# Side-chain swaps in an antibody Fv against a GIY-YIG domain protein

The target is a GIY-YIG domain-containing protein from the PVC group.

Target sequence: MVPSLSRDTPVVYILSLRSGVFYVGCSTDFEARLREHEHGTACHTTRVDPPEGLLFVEVQPDFPTARRREAQIKRWSRAKKQALVNRDYRLLQQLSRSRE

Starting Fv, with heavy (HC) and light (LC) chains each numbered sequentially: VH: EVQLQQSGAELVKPGASVKISCKASGYLFIAYALNWVKQSRGKSLEWIGYIDPVSGKTNYNQRFKGKATLTVDKSSSTAYIQLNSLTSEDSAVYYCARDLSSLLPVMQYWGQGTSVTVSS VL: DIVMTQTTSSLSASLGDRVTISCRASQDVNDSLNWYQQKPDGTVKLLLYYADKLASGVPSRFSGSGSGTDYSLTISNLEPEDIATYYCQQDFTPPFTFGGGTKLEIK

Computed backbone of the complex, before any changes:
Amino acid sequence: MVPSLSRDTPVVYILSLRSGVFYVGCSTDFEARLREHEHGTACHTTRVDPPEGLLFVEVQPDFPTARRREAQIKRWSRAKKQALVNRDYRLLQQLSRSRE
Amino acid sequence: EVQLQQSGAELVKPGASVKISCKASGYLFIAYALNWVKQSRGKSLEWIGYIDPVSGKTNYNQRFKGKATLTVDKSSSTAYIQLNSLTSEDSAVYYCARDLSSLLPVMQYWGQGTSVTVSS
Amino acid sequence: DIVMTQTTSSLSASLGDRVTISCRASQDVNDSLNWYQQKPDGTVKLLLYYADKLASGVPSRFSGSGSGTDYSLTISNLEPEDIATYYCQQDFTPPFTFGGGTKLEIK
Repeated sequence: MVPSLSRDTPVVYILSLRSGVFYVGCSTDFEARLREHEHGTACHTTRVDPPEGLLFVEVQPDFPTARRREAQIKRWSRAKKQALVNRDYRLLQQLSRSRE
Repeated sequence: EVQLQQSGAELVKPGASVKISCKASGYLFIAYALNWVKQSRGKSLEWIGYIDPVSGKTNYNQRFKGKATLTVDKSSSTAYIQLNSLTSEDSAVYYCARDLSSLLPVMQYWGQGTSVTVSS
Repeated sequence: DIVMTQTTSSLSASLGDRVTISCRASQDVNDSLNWYQQKPDGTVKLLLYYADKLASGVPSRFSGSGSGTDYSLTISNLEPEDIATYYCQQDFTPPFTFGGGTKLEIK
């Protein structure tokens, strides 16, 4: 009996929306939150521009840290978000140093 | 507790294929890439590649393209490596290993290893 | 590919000794350098990452140093459980290559 590991696990995640836009979010129960996005009950943004896929998940030590990380990633360019999604750490470093 | 439990030893004929499993537990499977590493007897470790369990995207060491295929089954939290067209040079111990974090490709947790012996 | 070189393949030392294991990269790896311990039974364990950061649960007698192309692992106060082979590995750019290993034996 092992409950879902997404429960009580703070995460930051990235969705691909139907429009092609990257949506960044955070949650302490990722499976429940993902179902909300899929059913259009999570927020206005993903209700009107539904998710087409999960691109990235990152565990954080606690929810306040997850919210700060979410805010940080939200401010990134598409190129930086794509580098994170690809787990291309070197490219992410390069883009952070240049004209981001 | 994080654990990576690999399938048992394989004794196979040249030209065959083998598929090794790596069952993960104790962490959110889709949040970390999984690496595979080869070690031939008495030799160093060779990085084969990694797989991102969210997308199934892989990054292979060029030396193993065509030889190795990495896959995951998210529902069972299991990663796989398939080795094709086996020769004696493929005889080795194969390890799976999980990254330390989503930001560092550092192999923190290792499976116990799976011995593959290719003999005619 | 970045070639990682550990020129000492085997090293013999006494209990309580301080030993240093060297690793050289064929190009600057910007401290993206890890150390692994492999016990005789095949068990592999992360010791250090990012050149000098201790992994969780690793004793403080293990330390790392270096920069650029030249890195070292130091074990102070050698203990019997330190009998193992030590590998450096760069994670700066794929493929993530390993050194040839340094086998540590207690004399």

Structures and outcomes alike are computed, not measured, with each swap's effect inferred from the predicted interface.

## The heavy-chain loops on the target's strands

Step 1 tests HC L28→Y/S102→Q. HC L28 rests against target S6 and V59, while HC S102 touches F56 and hydrogen-bonds to E58 (residues without HC or LC are the target's). Computed binding goes down, and the starting design remains the parent. The tyrosine reaches L5, V11, V57 and V59, and the glutamine trades the F56 contact and E58 bond for other hydrogen bonds. New contacts apparently need not mean a better fit.

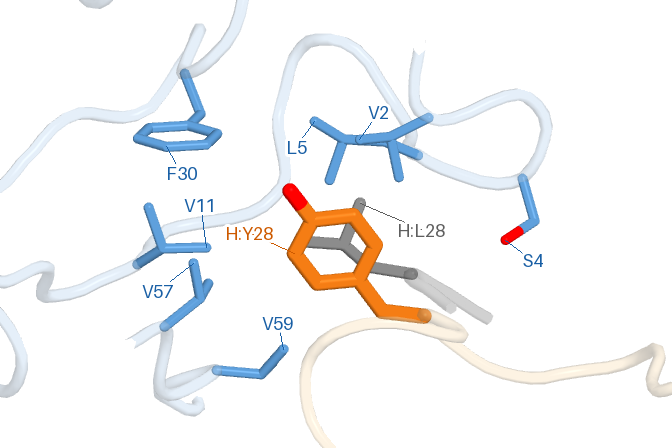
HC L28→Y near target L5, V11, V57 and V59, with the old side chain gray, the new one orange and target residues blue. The close-ups each come from a single predicted structure, whose polar contacts are dashed; a bond that most other predictions lack is treated as absent in the text.

Step 2, HC Y32→F/P105→I, replaces residues lying against V59 and Y89, respectively. The modelled interaction gets weaker. Phenylalanine still meets V59, but isoleucine loses Y89, making the proline swap the likelier cause.

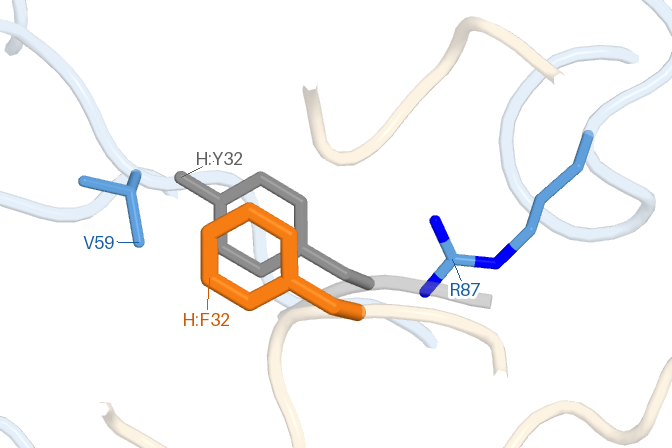
HC Y32→F beside target V59 and R87.

In step 3, HC Y27→F/D52→Q alters a tyrosine that grazes L5 and an aspartate salt-bridged to R87. Predicted affinity is about unchanged, and the parent stays. Glutamine hydrogen-bonds to R87 and the V85 backbone, which may compensate for the lost charge pair.

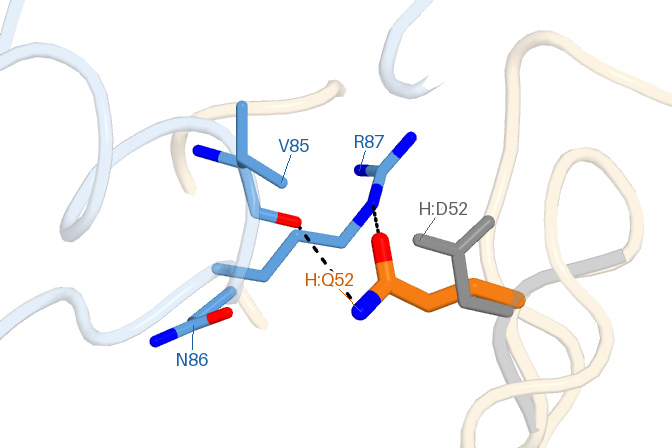
HC D52→Q with target V85, N86 and R87.

Step 4 introduces HC V54→F/P105→L, where valine sits against target L54 and L55 and proline against Y89. The modelled interface deteriorates sharply. The Fv cannot be placed reliably, so crowding by phenylalanine and loss of proline's backbone constraint are only possible explanations.

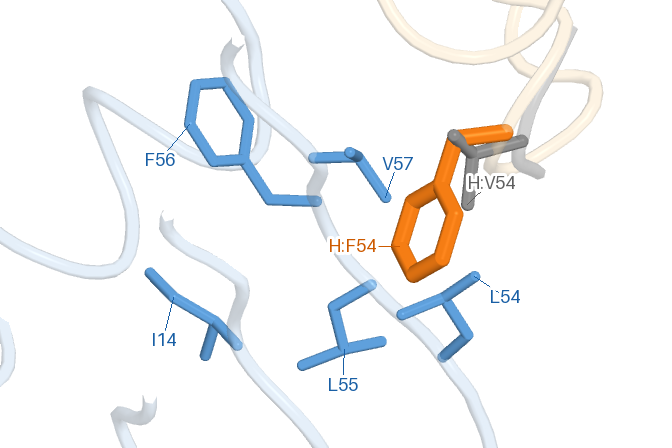
HC V54→F, laid onto the parent's pose, near target L54, L55 and F56.

Step 5, HC L28→G/K57→R, changes the leucine on S6 and V59 and a lysine hydrogen-bonded to N86. Predicted affinity decreases. Arginine keeps that bond and adds one to the V85 backbone, but glycine only skims S4 and L5, and HC I30 loses target F30. The lost nonpolar contact probably outweighs the polar gain.

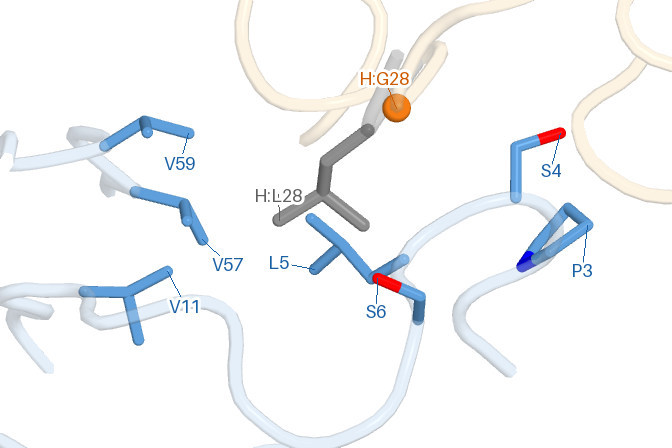
HC L28→G near target S4, L5, S6 and V59.

## CDR-H3 and its neighbors around E58 and Y89

Step 6 combines HC S102→R/P105→K with LC F92→I. The serine contacts F56 and E58, the proline Y89, and the phenylalanine R90. Computed binding goes down steeply, and no dependable binding geometry emerges. Long cationic side chains may fit poorly near R87, although no swap is isolated.

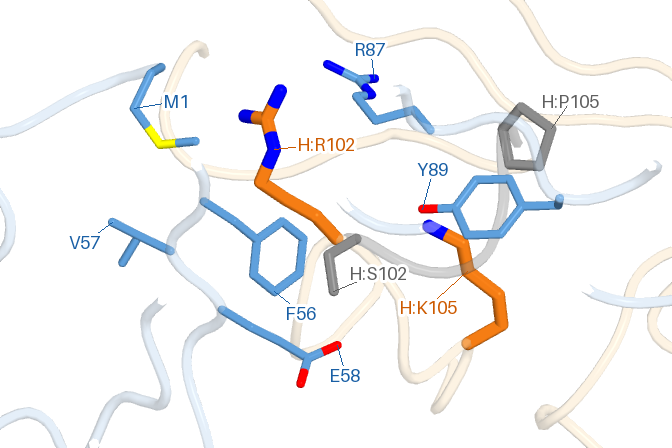
HC S102→R/P105→K with target F56, E58, R87 and Y89.

In step 7, HC S55→N/L104→S replaces a serine without lasting target contact and a leucine that brushes Y89. The modelled interface improves, and this variant becomes the parent. Asparagine finds no stable partner and the new serine still only brushes Y89, so the contacts do not explain the gain.

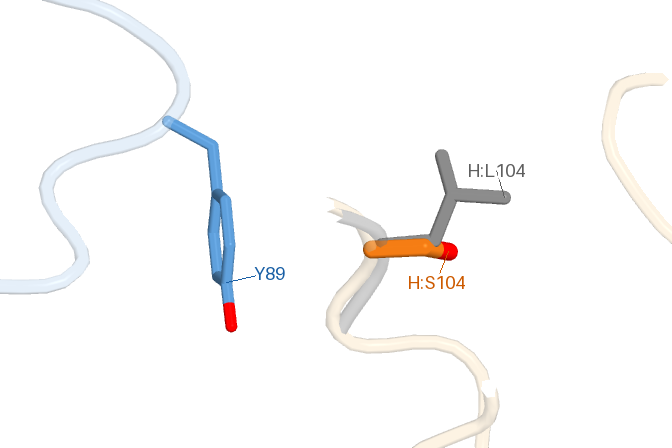
HC L104→S beside target Y89.

Step 8 pairs HC S102→A, at the F56 and E58 contact, with LC N30→D, at a position with no regular partner. Computed binding holds about level, and neither swap is kept. Alanine stays against both residues, losing the E58 hydrogen bond while its backbone bonds to R87, and aspartate just reaches R97. Small size may matter more than the hydroxyl at HC 102.

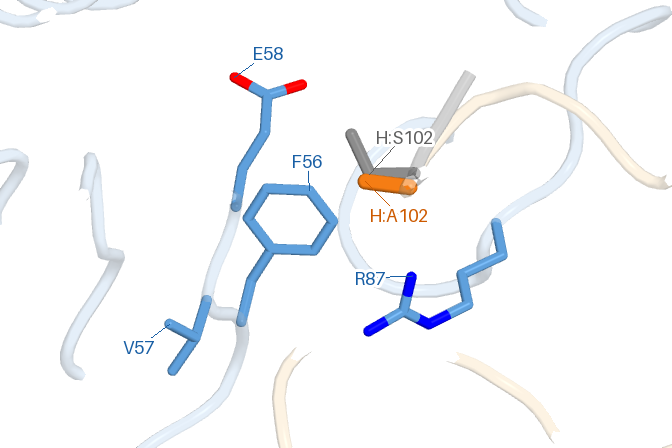
HC S102→A among target F56, E58 and R87.

Step 9 makes HC A31→G/Y32→P/S101→N, whose original residues touch V57, V59 and, faintly, Y89. The combination is expected to hurt badly. The modelled complex is too uncertain to read, but adjacent glycine and proline could plausibly distort CDR-H1 while removing nonpolar surface.

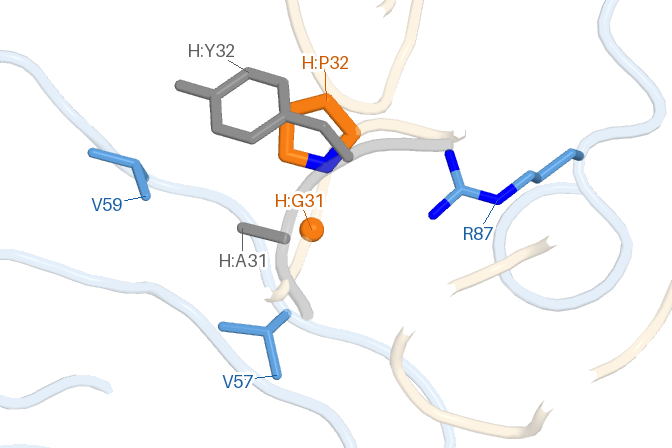
HC A31→G/Y32→P near target V57, V59 and R87.

Step 10, HC D99→E/L103→T, changes an aspartate hydrogen-bonded to Y89 and a leucine lying against R69. Predicted affinity increases, and both swaps carry forward. Glutamate keeps the Y89 bond and adds a salt bridge to R87, threonine meets L92, and HC A33 gains contact with R87. Either glutamate's longer reach or threonine's fit could be responsible.

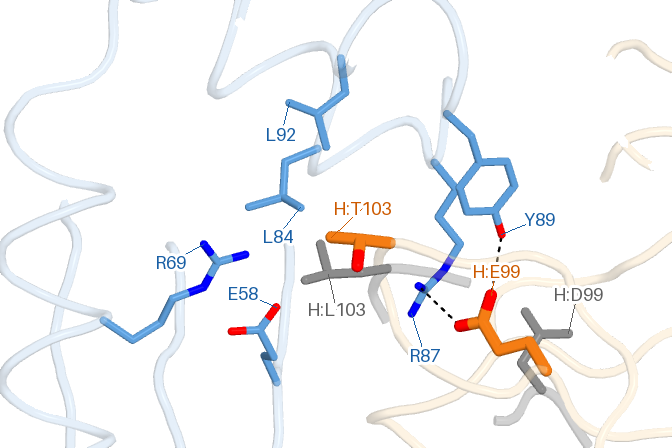
HC D99→E/L103→T with target R69, R87, Y89 and L92.

## CDR-H1 over V57 and V59

Step 11 tests HC L28→K/I30→V. The leucine contacts S6 and V59, and the isoleucine target F30 and V57. The modelled interaction weakens. Lysine bonds to the S6 backbone and pairs with target E31 but leaves V59, while valine retains only V57. As in step 5, polar gains seem not to repay lost nonpolar contact.

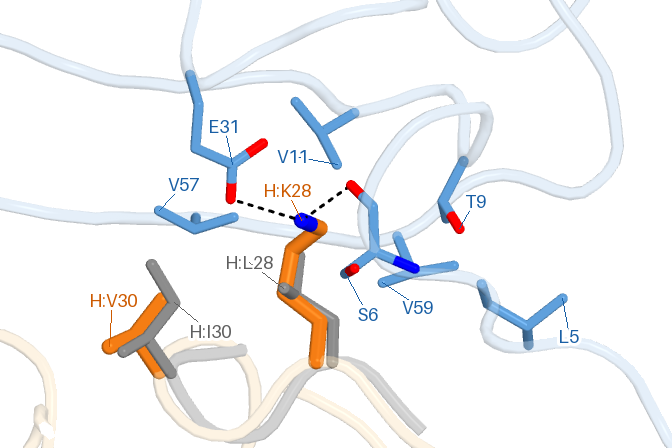
HC L28→K/I30→V near target S6, E31, V57 and V59.

In step 12, HC A31→W/S102→Q enlarges an alanine that touches V57 and bonds to R87 through its backbone, and the serine at F56 and E58. Predicted affinity decreases greatly. No trustworthy placement results, though both sites may simply lack room for bulk.

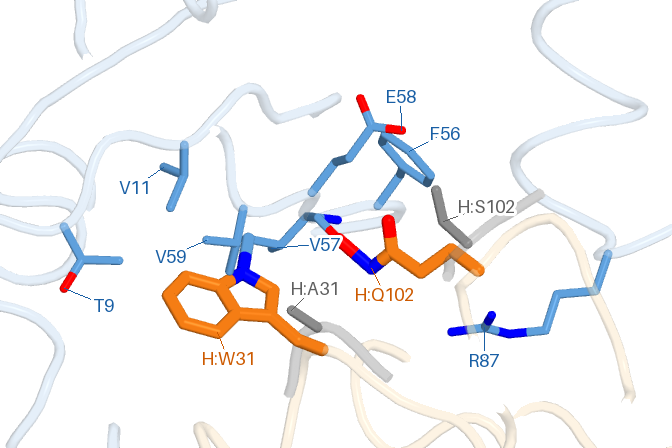
HC A31→W/S102→Q with target F56, V57, E58 and R87.

Step 13 joins HC A31→P/A33→Y with LC F92→E, at residues resting on V57, R87 and R90, respectively. The modelled interface deteriorates severely. Those contacts persist, and glutamate even pairs with R90, but HC L28 loses V59, HC Y50 its bond to the R87 backbone, and HC D52 its salt bridge. The swaps appear to unsettle neighboring contacts.

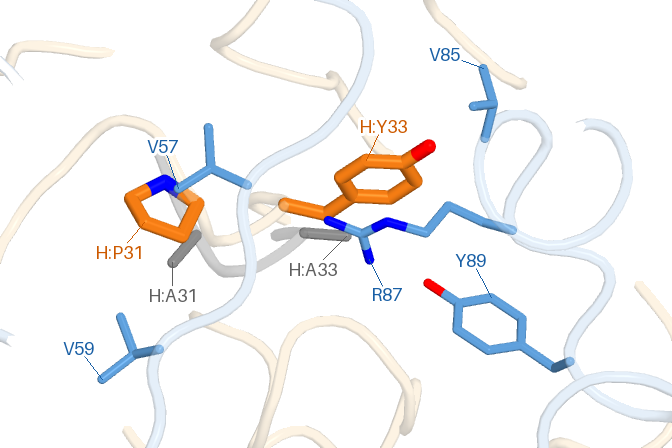
HC A31→P/A33→Y near target V57, V59 and R87.

## The R87 loop and the interface rim

Step 14, HC Y50→F/E99→D, alters a tyrosine bonded to the R87 backbone and the glutamate linking R87 and Y89. The modelled interaction is about as strong as before, so the parent stands. Phenylalanine lies against R87 and Y89, perhaps offsetting the lost bond. Aspartate keeps glutamate's interactions, suggesting that extra length is not essential.

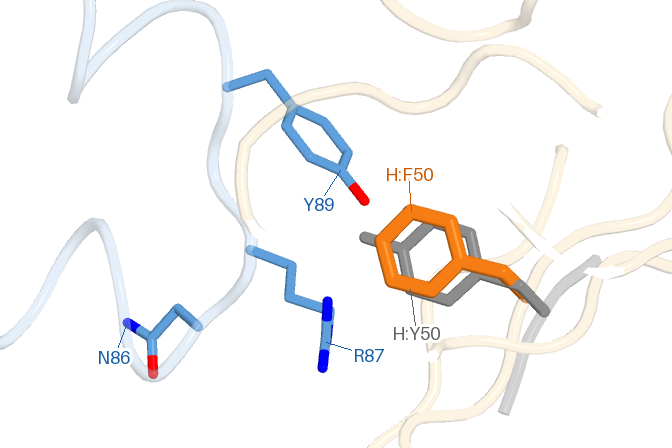
HC Y50→F beside target N86, R87 and Y89.

Step 15 combines HC L34→I/D52→V with LC N30→D. The leucine has no consistent target contact, the aspartate pairs with R87, and the asparagine grazes R97. Computed binding goes up, giving a new parent. Isoleucine stays off the target, valine lies against R87, LC D30 forms a salt bridge with R97, and HC N55 now bonds to the backbones of target L55 and V85. These new bonds may explain the gain, though LC N30→D brings no net benefit in the setting of step 8.

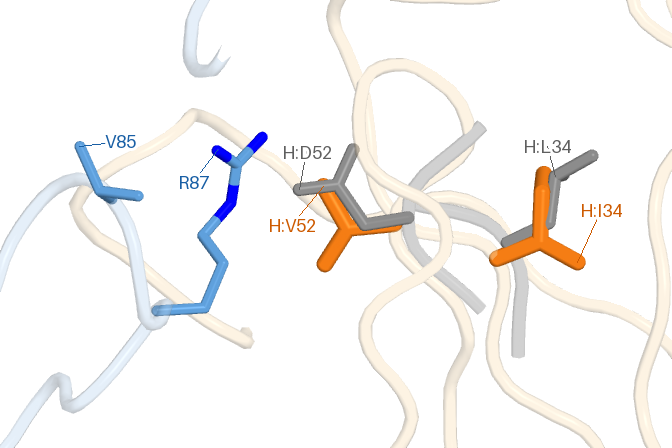
HC L34→I/D52→V with target V85 and R87.

Step 16 makes HC I30→E/Y32→W, at residues touching V57 and V59, respectively. Predicted affinity scarcely moves, and the parent is retained. Glutamate loses V57 while tryptophan holds V59, so either the isoleucine contact is dispensable or the larger ring compensates.

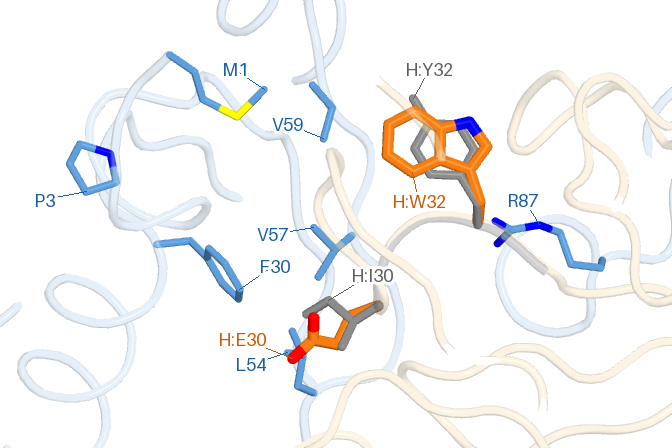
HC I30→E/Y32→W near target F30, V57 and V59.

## The whole interface

The best design comes from step 15 and carries HC L34→I/D52→V/S55→N/D99→E/L103→T/L104→S with LC N30→D. Its interface is confidently modelled, and its computed binding is far better than the starting design's.

Final sequence: VH: EVQLQQSGAELVKPGASVKISCKASGYLFIAYAINWVKQSRGKSLEWIGYIVPVNGKTNYNQRFKGKATLTVDKSSSTAYIQLNSLTSEDSAVYYCARELSSTSPVMQYWGQGTSVTVSS VL: DIVMTQTTSSLSASLGDRVTISCRASQDVDDSLNWYQQKPDGTVKLLLYYADKLASGVPSRFSGSGSGTDYSLTISNLEPEDIATYYCQQDFTPPFTFGGGTKLEIK

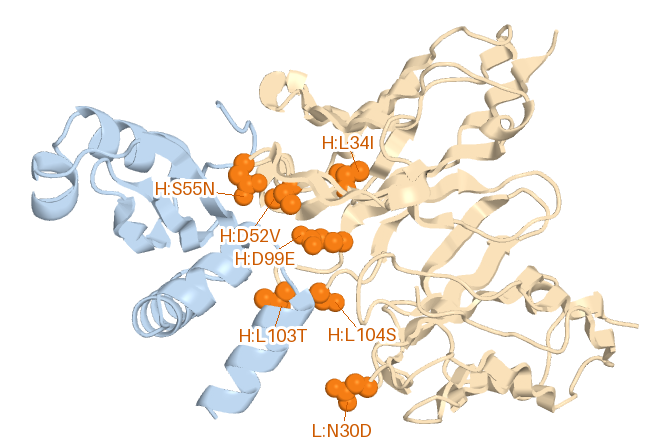
The final complex, with the target pale blue, the binder pale orange and side chains that differ from the start as orange spheres.

Because swaps are always tested in groups, preferences at single positions are inferences. Along the target's L54–V59 strand, the predictions favor closely fitting, mostly nonpolar side chains: leucine at HC 28, alanine at HC 31, an aromatic ring at HC 32, valine at HC 54, and serine or alanine at HC 102.

Around R87 and Y89, they favor an acid at HC 99, an aromatic at HC 50 and proline at HC 105. HC 52 need not be charged, and valine there accompanies hydrogen bonds from HC N55 to the target's backbone. Small polar residues appear to suit HC 103 and 104, while LC F92 covers R90 and LC D30 pairs with R97.

The predictions disfavor combinations that replace HC L28, HC A31, HC P105 or LC F92, or that add bulk at HC 54 or 102. A new salt bridge is not expected to help when established contacts are lost along with it.